The target is a putative pre-16S rRNA nuclease from Saprospiraceae.

Target sequence: MGRIMGIDFGLKRTGISVTDPEQIIVKGLDTQETSGVLNFIVTYGVQEKLDEIVVGYPFVEGAWGDRRFKEKLDKFVADLKKAFPLIPITLHDERNTSVNAREIMSRSGLKKSQREDKGLLDRTSAILILQEYLGHI

Starting minibinder sequence: MSRKEKIKKKVKEEMKEMAKENGMSEKELEAFIKEFGKFEGLSDITKFYTFFIIFQIYIIAKKKQ

The predicted pose of the binder on its target:
Amino acid sequence: MGRIMGIDFGLKRTGISVTDPEQIIVKGLDTQETSGVLNFIVTYGVQEKLDEIVVGYPFVEGAWGDRRFKEKLDKFVADLKKAFPLIPITLHDERNTSVNAREIMSRSGLKKSQREDKGLLDRTSAILILQEYLGHI
Amino acid sequence: MSRKEKIKKKVKEEMKEMAKENGMSEKELEAFIKEFGKFEGLSDITKFYTFFIIFQIYIIAKKKQ
Repeated sequence: MGRIMGIDFGLKRTGISVTDPEQIIVKGLDTQETSGVLNFIVTYGVQEKLDEIVVGYPFVEGAWGDRRFKEKLDKFVADLKKAFPLIPITLHDERNTSVNAREIMSRSGLKKSQREDKGLLDRTSAILILQEYLGHI
Repeated sequence: MSRKEKIKKKVKEEMKEMAKENGMSEKELEAFIKEFGKFEGLSDITKFYTFFIIFQIYIIAKKKQ
């Protein structure tokens, strides 16, 4: 089997998670600069077999307060589909993901400054997107 | 082996591997394993996944210190 990848897209930073090849557990990868993230994902897919890519997507109207974000996210999804024409690119409703990320971060025993680290938050959100999609949580 | 037992085993194995890769002390790992053991008798697999998420957050954050 191949891995499933989870993505928390952002304008500056993008969080990434992947399953193991048996699709049992989810691990976060290092947060990527968004400007290079498509190249990172393509390179990852050459080295590791990907069966699916899951992208967090704010389906709720009003969550698009920044139309630039929506345009960039939709372009990113389109670029993923072009790069991976043979695997599903799936949009996951992330309405609960940020709340769940904050709750889990509060339970982690970390200092406030660590919980406010944007790279850690992005990685946590990417893990949750994939865990929610897989029905693990 | 049941699906739940396979998941529990995989999570334990991955926790040990991540601890080794990130230089987590044996004492810290034992504390997490003890807390994980509190969930092994439960039928709610969601709690095992949640615990592993918390473990990952902790180990990633400590790596950056």

All structures and binding outcomes described here came from computational prediction, not from measurement.

The first mutant changed isoleucine 60 to threonine in the binder's third helix, and predicted affinity rose. Both side chains packed against the target's helical residues Leu120 and Arg123, although binder Ile53 lost its contact with Leu128. A smaller, partly polar residue may have been a better neighbor for the charged arginine. This mutant became the parent sequence.

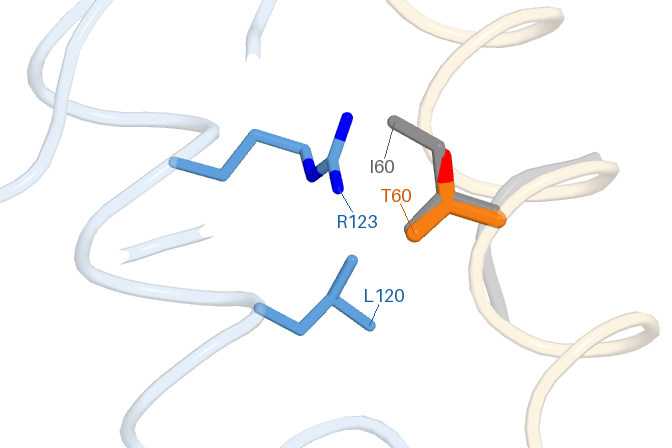
Isoleucine 60 to threonine beside Leu120 and Arg123, with the old side chain gray, the new one orange and target residues blue. In every panel, a dashed line is a polar contact in that particular model; the text follows the consensus of the predictions, so the two can differ.

Changing phenylalanine 36 to glutamine in helix 2 and tyrosine 49 to arginine in helix 3 left predicted affinity about level. Gln36 gave up the ring's packing against target Ser108 and Gly109. Arg49 reproduced the tyrosine's interactions, hydrogen bonding to the target's Ile24 backbone and to His136, against which it also packed. Neither mutation was kept.

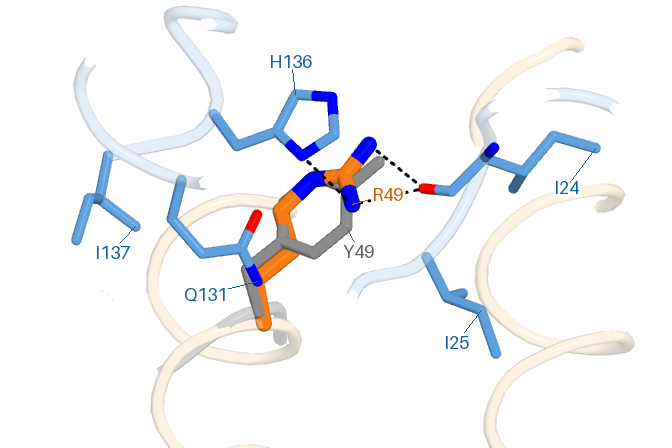
Tyrosine 49 to arginine near target Ile24, Ile25, Gln131, His136 and Ile137.

At the same positions, phenylalanine 36 to arginine with tyrosine 49 to serine raised predicted affinity. Arg36 only grazed target Ser108 and Gly109, and Ser49 lost the tyrosine's hydrogen bonds. However, binder Ile7 and Ile45 now packed against target His136, and binder Arg3 bonded to the Leu134 backbone. Removing the bulky ring may have let the target's C-terminal end settle against these residues, though the mutations were not tested separately. Both entered the parent sequence.

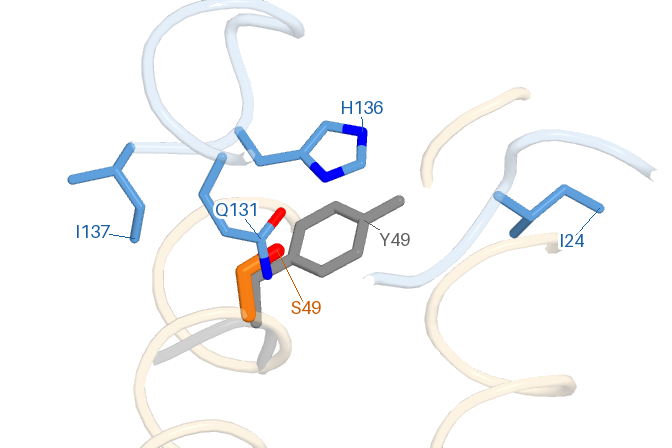
Tyrosine 49 to serine near target Ile24, Gln131, His136 and Ile137.

Predicted affinity fell when valine 11 was changed to isoleucine in helix 1. The larger side chain packed against Ile25 of the target's strand, which valine had only brushed. Elsewhere some contacts formed, but binder Arg3, Lys10 and Ile45 each lost one, suggesting that the added bulk shifted the fit. Val11 was retained.

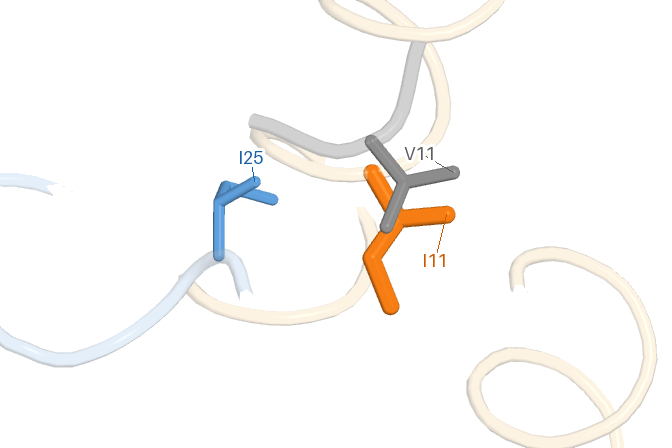
Valine 11 to isoleucine beside target Ile25.

The next mutant combined lysine 10 to leucine in helix 1 with serine 49 to glutamate, and predicted affinity fell sharply. Leu10 still packed against target Ile24 and Ile25 but could not replace the lysine's salt bridges to the acidic loop residues Asp20 and Glu22. Glu49 hydrogen bonded to target His136, while binder Ile7 and Ile45 lost hold of that residue. Either mutation could have been responsible, and both were discarded.

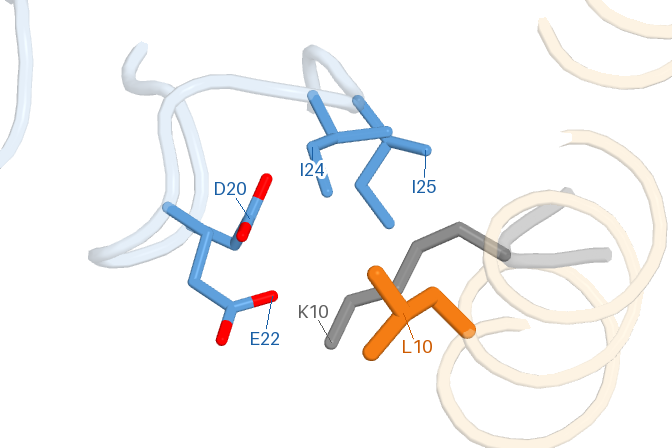
Lysine 10 to leucine near target Asp20, Glu22, Ile24 and Ile25.

Glutamate 14 to tyrosine in helix 1, together with phenylalanine 52 to lysine in helix 3, produced a large fall in predicted affinity. Tyr14 preserved packing on target Ile25 and Lys27 but lost the salt bridge to the latter. Lys52 bonded to the target's Val26 backbone but no longer packed on Lys27 as the ring had. Removing an acid and adding a base near a target lysine was probably unfavorable. The parent sequence stood.

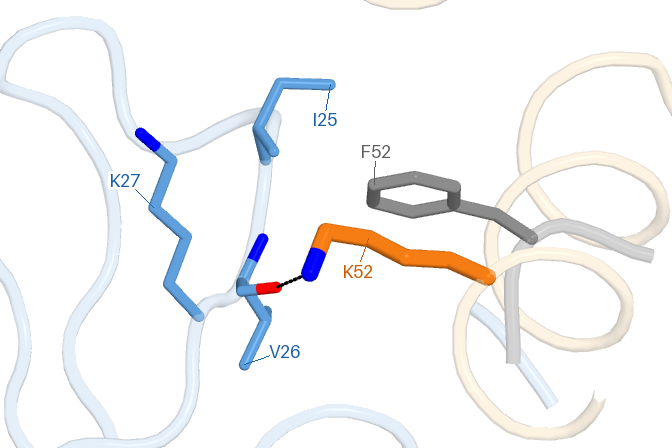
Phenylalanine 52 to lysine near target Ile25, Val26 and Lys27.

On its own, serine 49 to leucine lowered predicted affinity steeply. Leucine packed against target His136, which serine had scarcely reached, but the binder lost the contacts of Ile7 and Ile45 with that histidine and the bond from Arg3 to Leu134. A larger residue here appeared to compete with these other interactions, and Ser49 stayed.

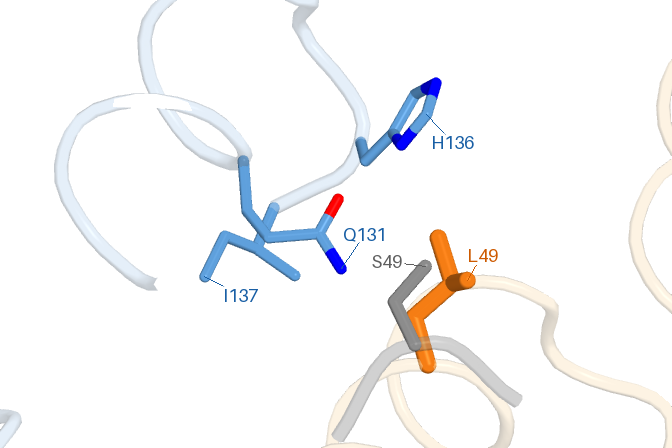
Serine 49 to leucine near target Gln131, His136 and Ile137.

With arginine 36 to lysine and serine 49 to asparagine, predicted affinity fell. Lys36, like arginine, only skimmed the target around Ser108. Asn49 packed on target His136 and bonded to its backbone, yet the same binder contacts disappeared as with leucine or glutamate. This pattern pointed to size at position 49, although a cost from Lys36 could not be excluded. The pair was dropped.

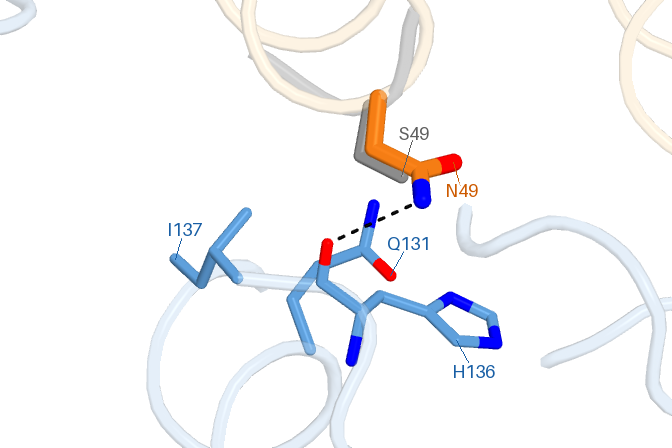
Serine 49 to asparagine near target Gln131, His136 and Ile137.

Mutating threonine 50 to arginine in helix 3 lowered predicted affinity. Threonine had lightly touched target Ile104 and Ile137, whereas arginine packed against Ile137. Binder Ile45 and Thr46 lost their contacts with His136, and Phe52 its contact with Ile25, so the long side chain may have unsettled its surroundings. Thr50 was kept.

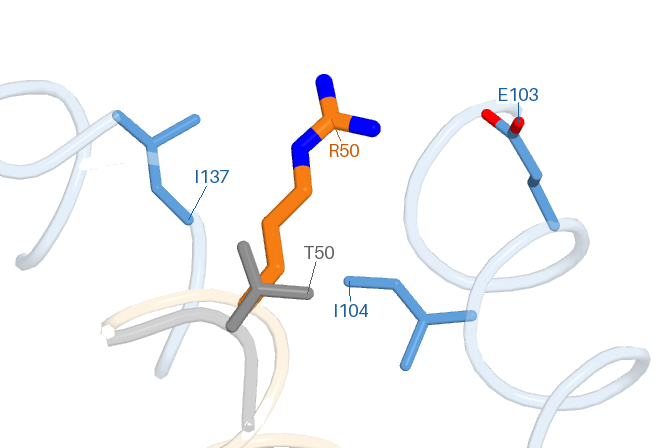
Threonine 50 to arginine near target Glu103, Ile104 and Ile137.

A steep fall in predicted affinity followed the mutation of phenylalanine 52 to asparagine. The ring had rested on target Ile25 and Lys27, but the short amide made only glancing contact with Val26 and Gln131. As with lysine at this position, a polar residue seemed a poor substitute for a broad nonpolar surface. Phe52 remained.

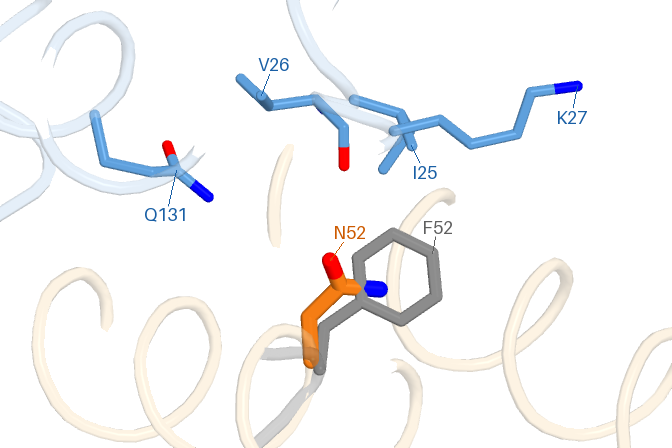
Phenylalanine 52 to asparagine near target Ile25, Val26, Lys27 and Gln131.

Arginine 36 to glutamine, made alone, caused predicted affinity to fall. Arginine's marginal contact with target Ser108 and Gly109 gave way to no persistent contact at all. Its reach or charge may have helped, but so small a difference in contacts did not clearly explain the result. The parent sequence kept Arg36.

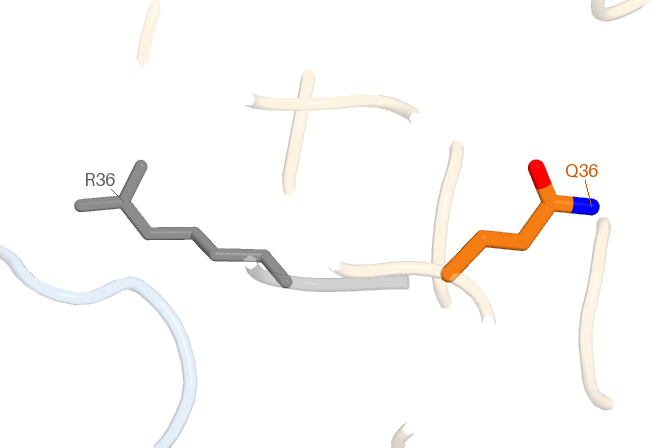
Arginine 36 to glutamine, with the old binder overlaid on the new pose and no target residue near enough to draw.

When glutamate 14 to leucine was paired with glutamine 56 to glutamate in helix 3, predicted affinity fell heavily. Leu14 lost both packing and a salt bridge with target Lys27. Gln56 had bonded to the backbones of target Val26 and Gly28, and Glu56 kept only the Gly28 bond, as would suit a carboxylate unable to donate hydrogen bonds. Its new salt bridge with Arg123 and packing on Lys27 apparently did not compensate for the combined losses. Neither mutation was adopted.

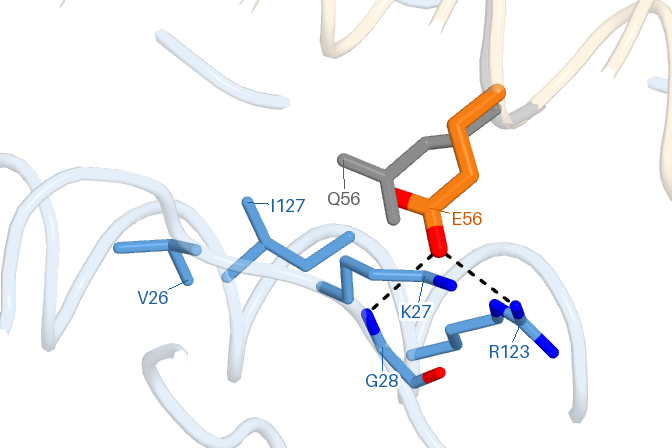
Glutamine 56 to glutamate near target Val26, Lys27, Gly28, Arg123 and Ile127.

Another mutant carried aspartate 44 to isoleucine and threonine 46 to arginine, both in helix 3, and predicted affinity rose. Position 44 made no lasting target contact before or after. Position 46 exchanged a bond to the target's His136 backbone for packing on Ile137, while binder Ile54 and Gln56 gained contacts with Ile104 and Lys27, respectively. The helix may have seated better, but neither mutation could be credited alone. This became the parent sequence.

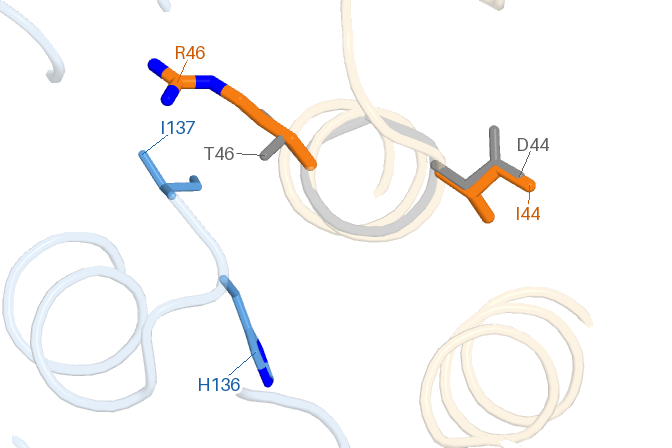
Threonine 46 to arginine and aspartate 44 to isoleucine, with target His136 and Ile137.

Predicted affinity fell markedly with isoleucine 54 to arginine in helix 3. Isoleucine had packed against Ile104 and Arg107 on a target helix. Arginine lost that packing and brought a positive charge close to Arg107, probably causing repulsion, and binder Phe39 also lost contact there. Ile54 was retained.

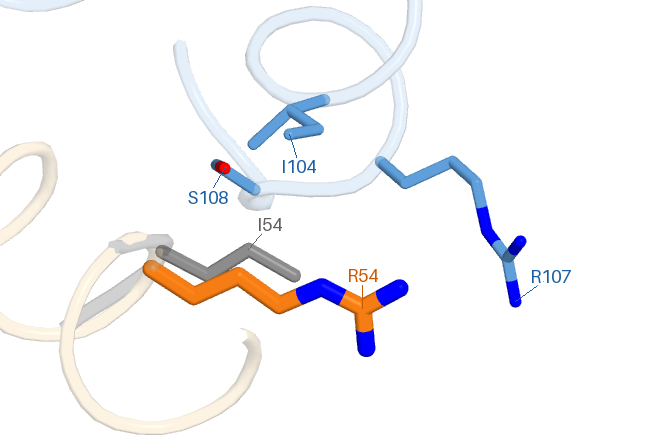
Isoleucine 54 to arginine near target Ile104, Arg107 and Ser108.

One helical turn away, isoleucine 57 to threonine left predicted affinity essentially unchanged. Isoleucine had packed among target Ile104, Met105, Leu120 and Thr124. Threonine kept the Leu120 contact and hydrogen bonded to Thr124, perhaps offsetting the lost nonpolar surface. The parent sequence kept isoleucine.

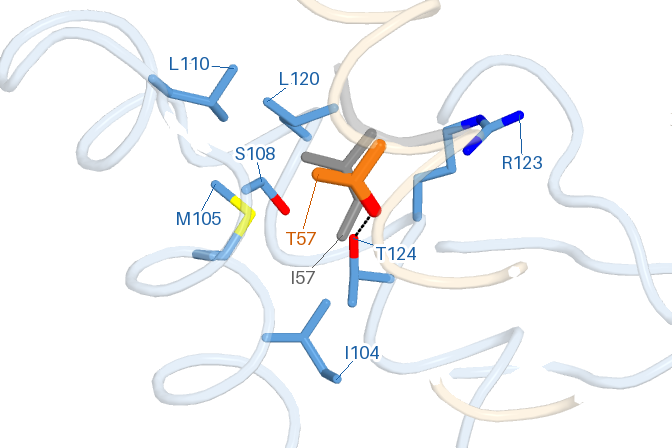
Isoleucine 57 to threonine among target Ile104, Met105, Leu120, Arg123 and Thr124.

Combining lysine 6 to tyrosine in helix 1 with threonine 50 to arginine made predicted affinity fall sharply. Tyr6 kept the packing on target Ile24 and added a hydrogen bond to Glu22. Arg50 formed a salt bridge with target Glu103 and packed on Ile104 and Ile137. Binder Arg3 and Ile7, however, lost their contacts with His136. Arg50 had already been unfavorable alone in an earlier parent sequence, but the tyrosine's share was unresolved. Both were rejected.

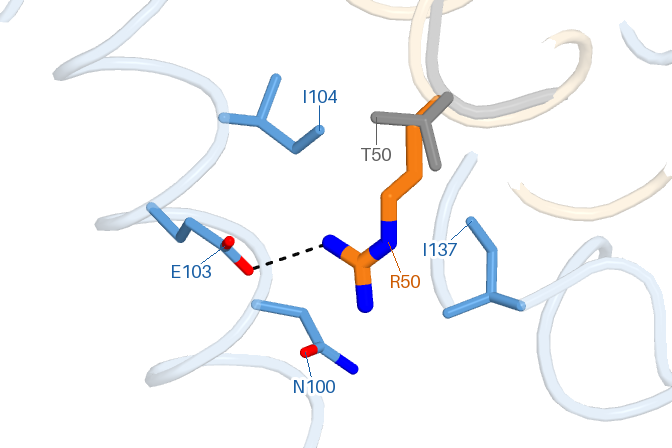
Threonine 50 to arginine near target Asn100, Glu103, Ile104 and Ile137.

Changing phenylalanine 39 to aspartate, in the loop before helix 3, brought a large fall in predicted affinity. The ring had packed against target Arg107, whereas aspartate made no stable contact despite its complementary charge. Aromatic rings can lie favorably against arginine, and the short acid may simply not have reached it. Phe39 stayed.

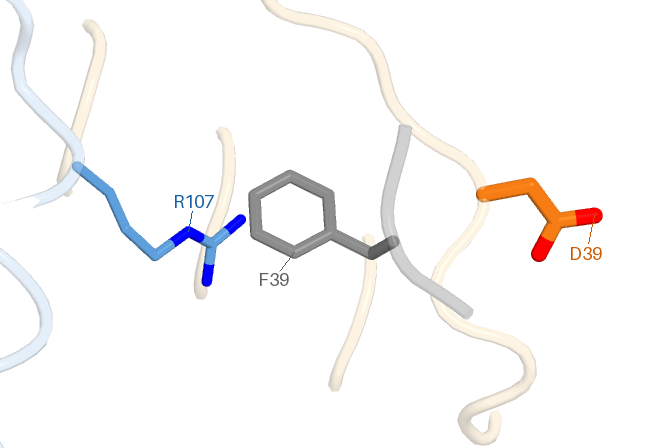
Phenylalanine 39 to aspartate beside target Arg107.

The best design carried Arg36, Ile44, Arg46, Ser49 and Thr60. Its predicted affinity was far above that of the starting sequence, and its interface was modelled with confidence.

Final sequence: MSRKEKIKKKVKEEMKEMAKENGMSEKELEAFIKERGKFEGLSIIRKFSTFFIIFQIYITAKKKQ

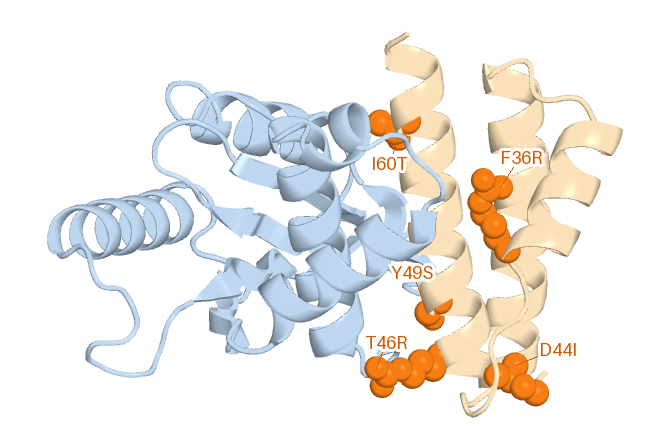
The final complex, with the target pale blue, the binder pale orange and side chains differing from the start as orange spheres.

For this target, the predictions favored nonpolar packing along binder helix 3, bordered by matched charges. Binder Phe52 covered target Ile25 and Lys27, while Ile53, Ile54 and Ile57 met the helical surface around Ile104, and Phe39 lay against Arg107. Threonine was tolerated at position 57 and preferred to isoleucine at 60, and arginine was preferred to glutamine at 36. Binder Lys10, Glu14 and Lys64 paired with target Asp20 and Glu22, Lys27, and Asp117, respectively, and Gln56 bonded to the strand backbone. The evidence for keeping Lys10, Glu14 and Gln56 came only from double mutants, and Lys64 was untested.

Near the target's C-terminus, the predictions favored a small residue at binder position 49, with Arg3, Ile7 and Ile45 engaging His136 and Arg46 resting on Ile137. They disfavored extra bulk at positions 11, 49 and 50, polar replacements for the rings at 39 and 52, and a positive charge at 54. A new hydrogen bond or salt bridge was no guarantee of higher predicted affinity when established contacts were lost alongside it.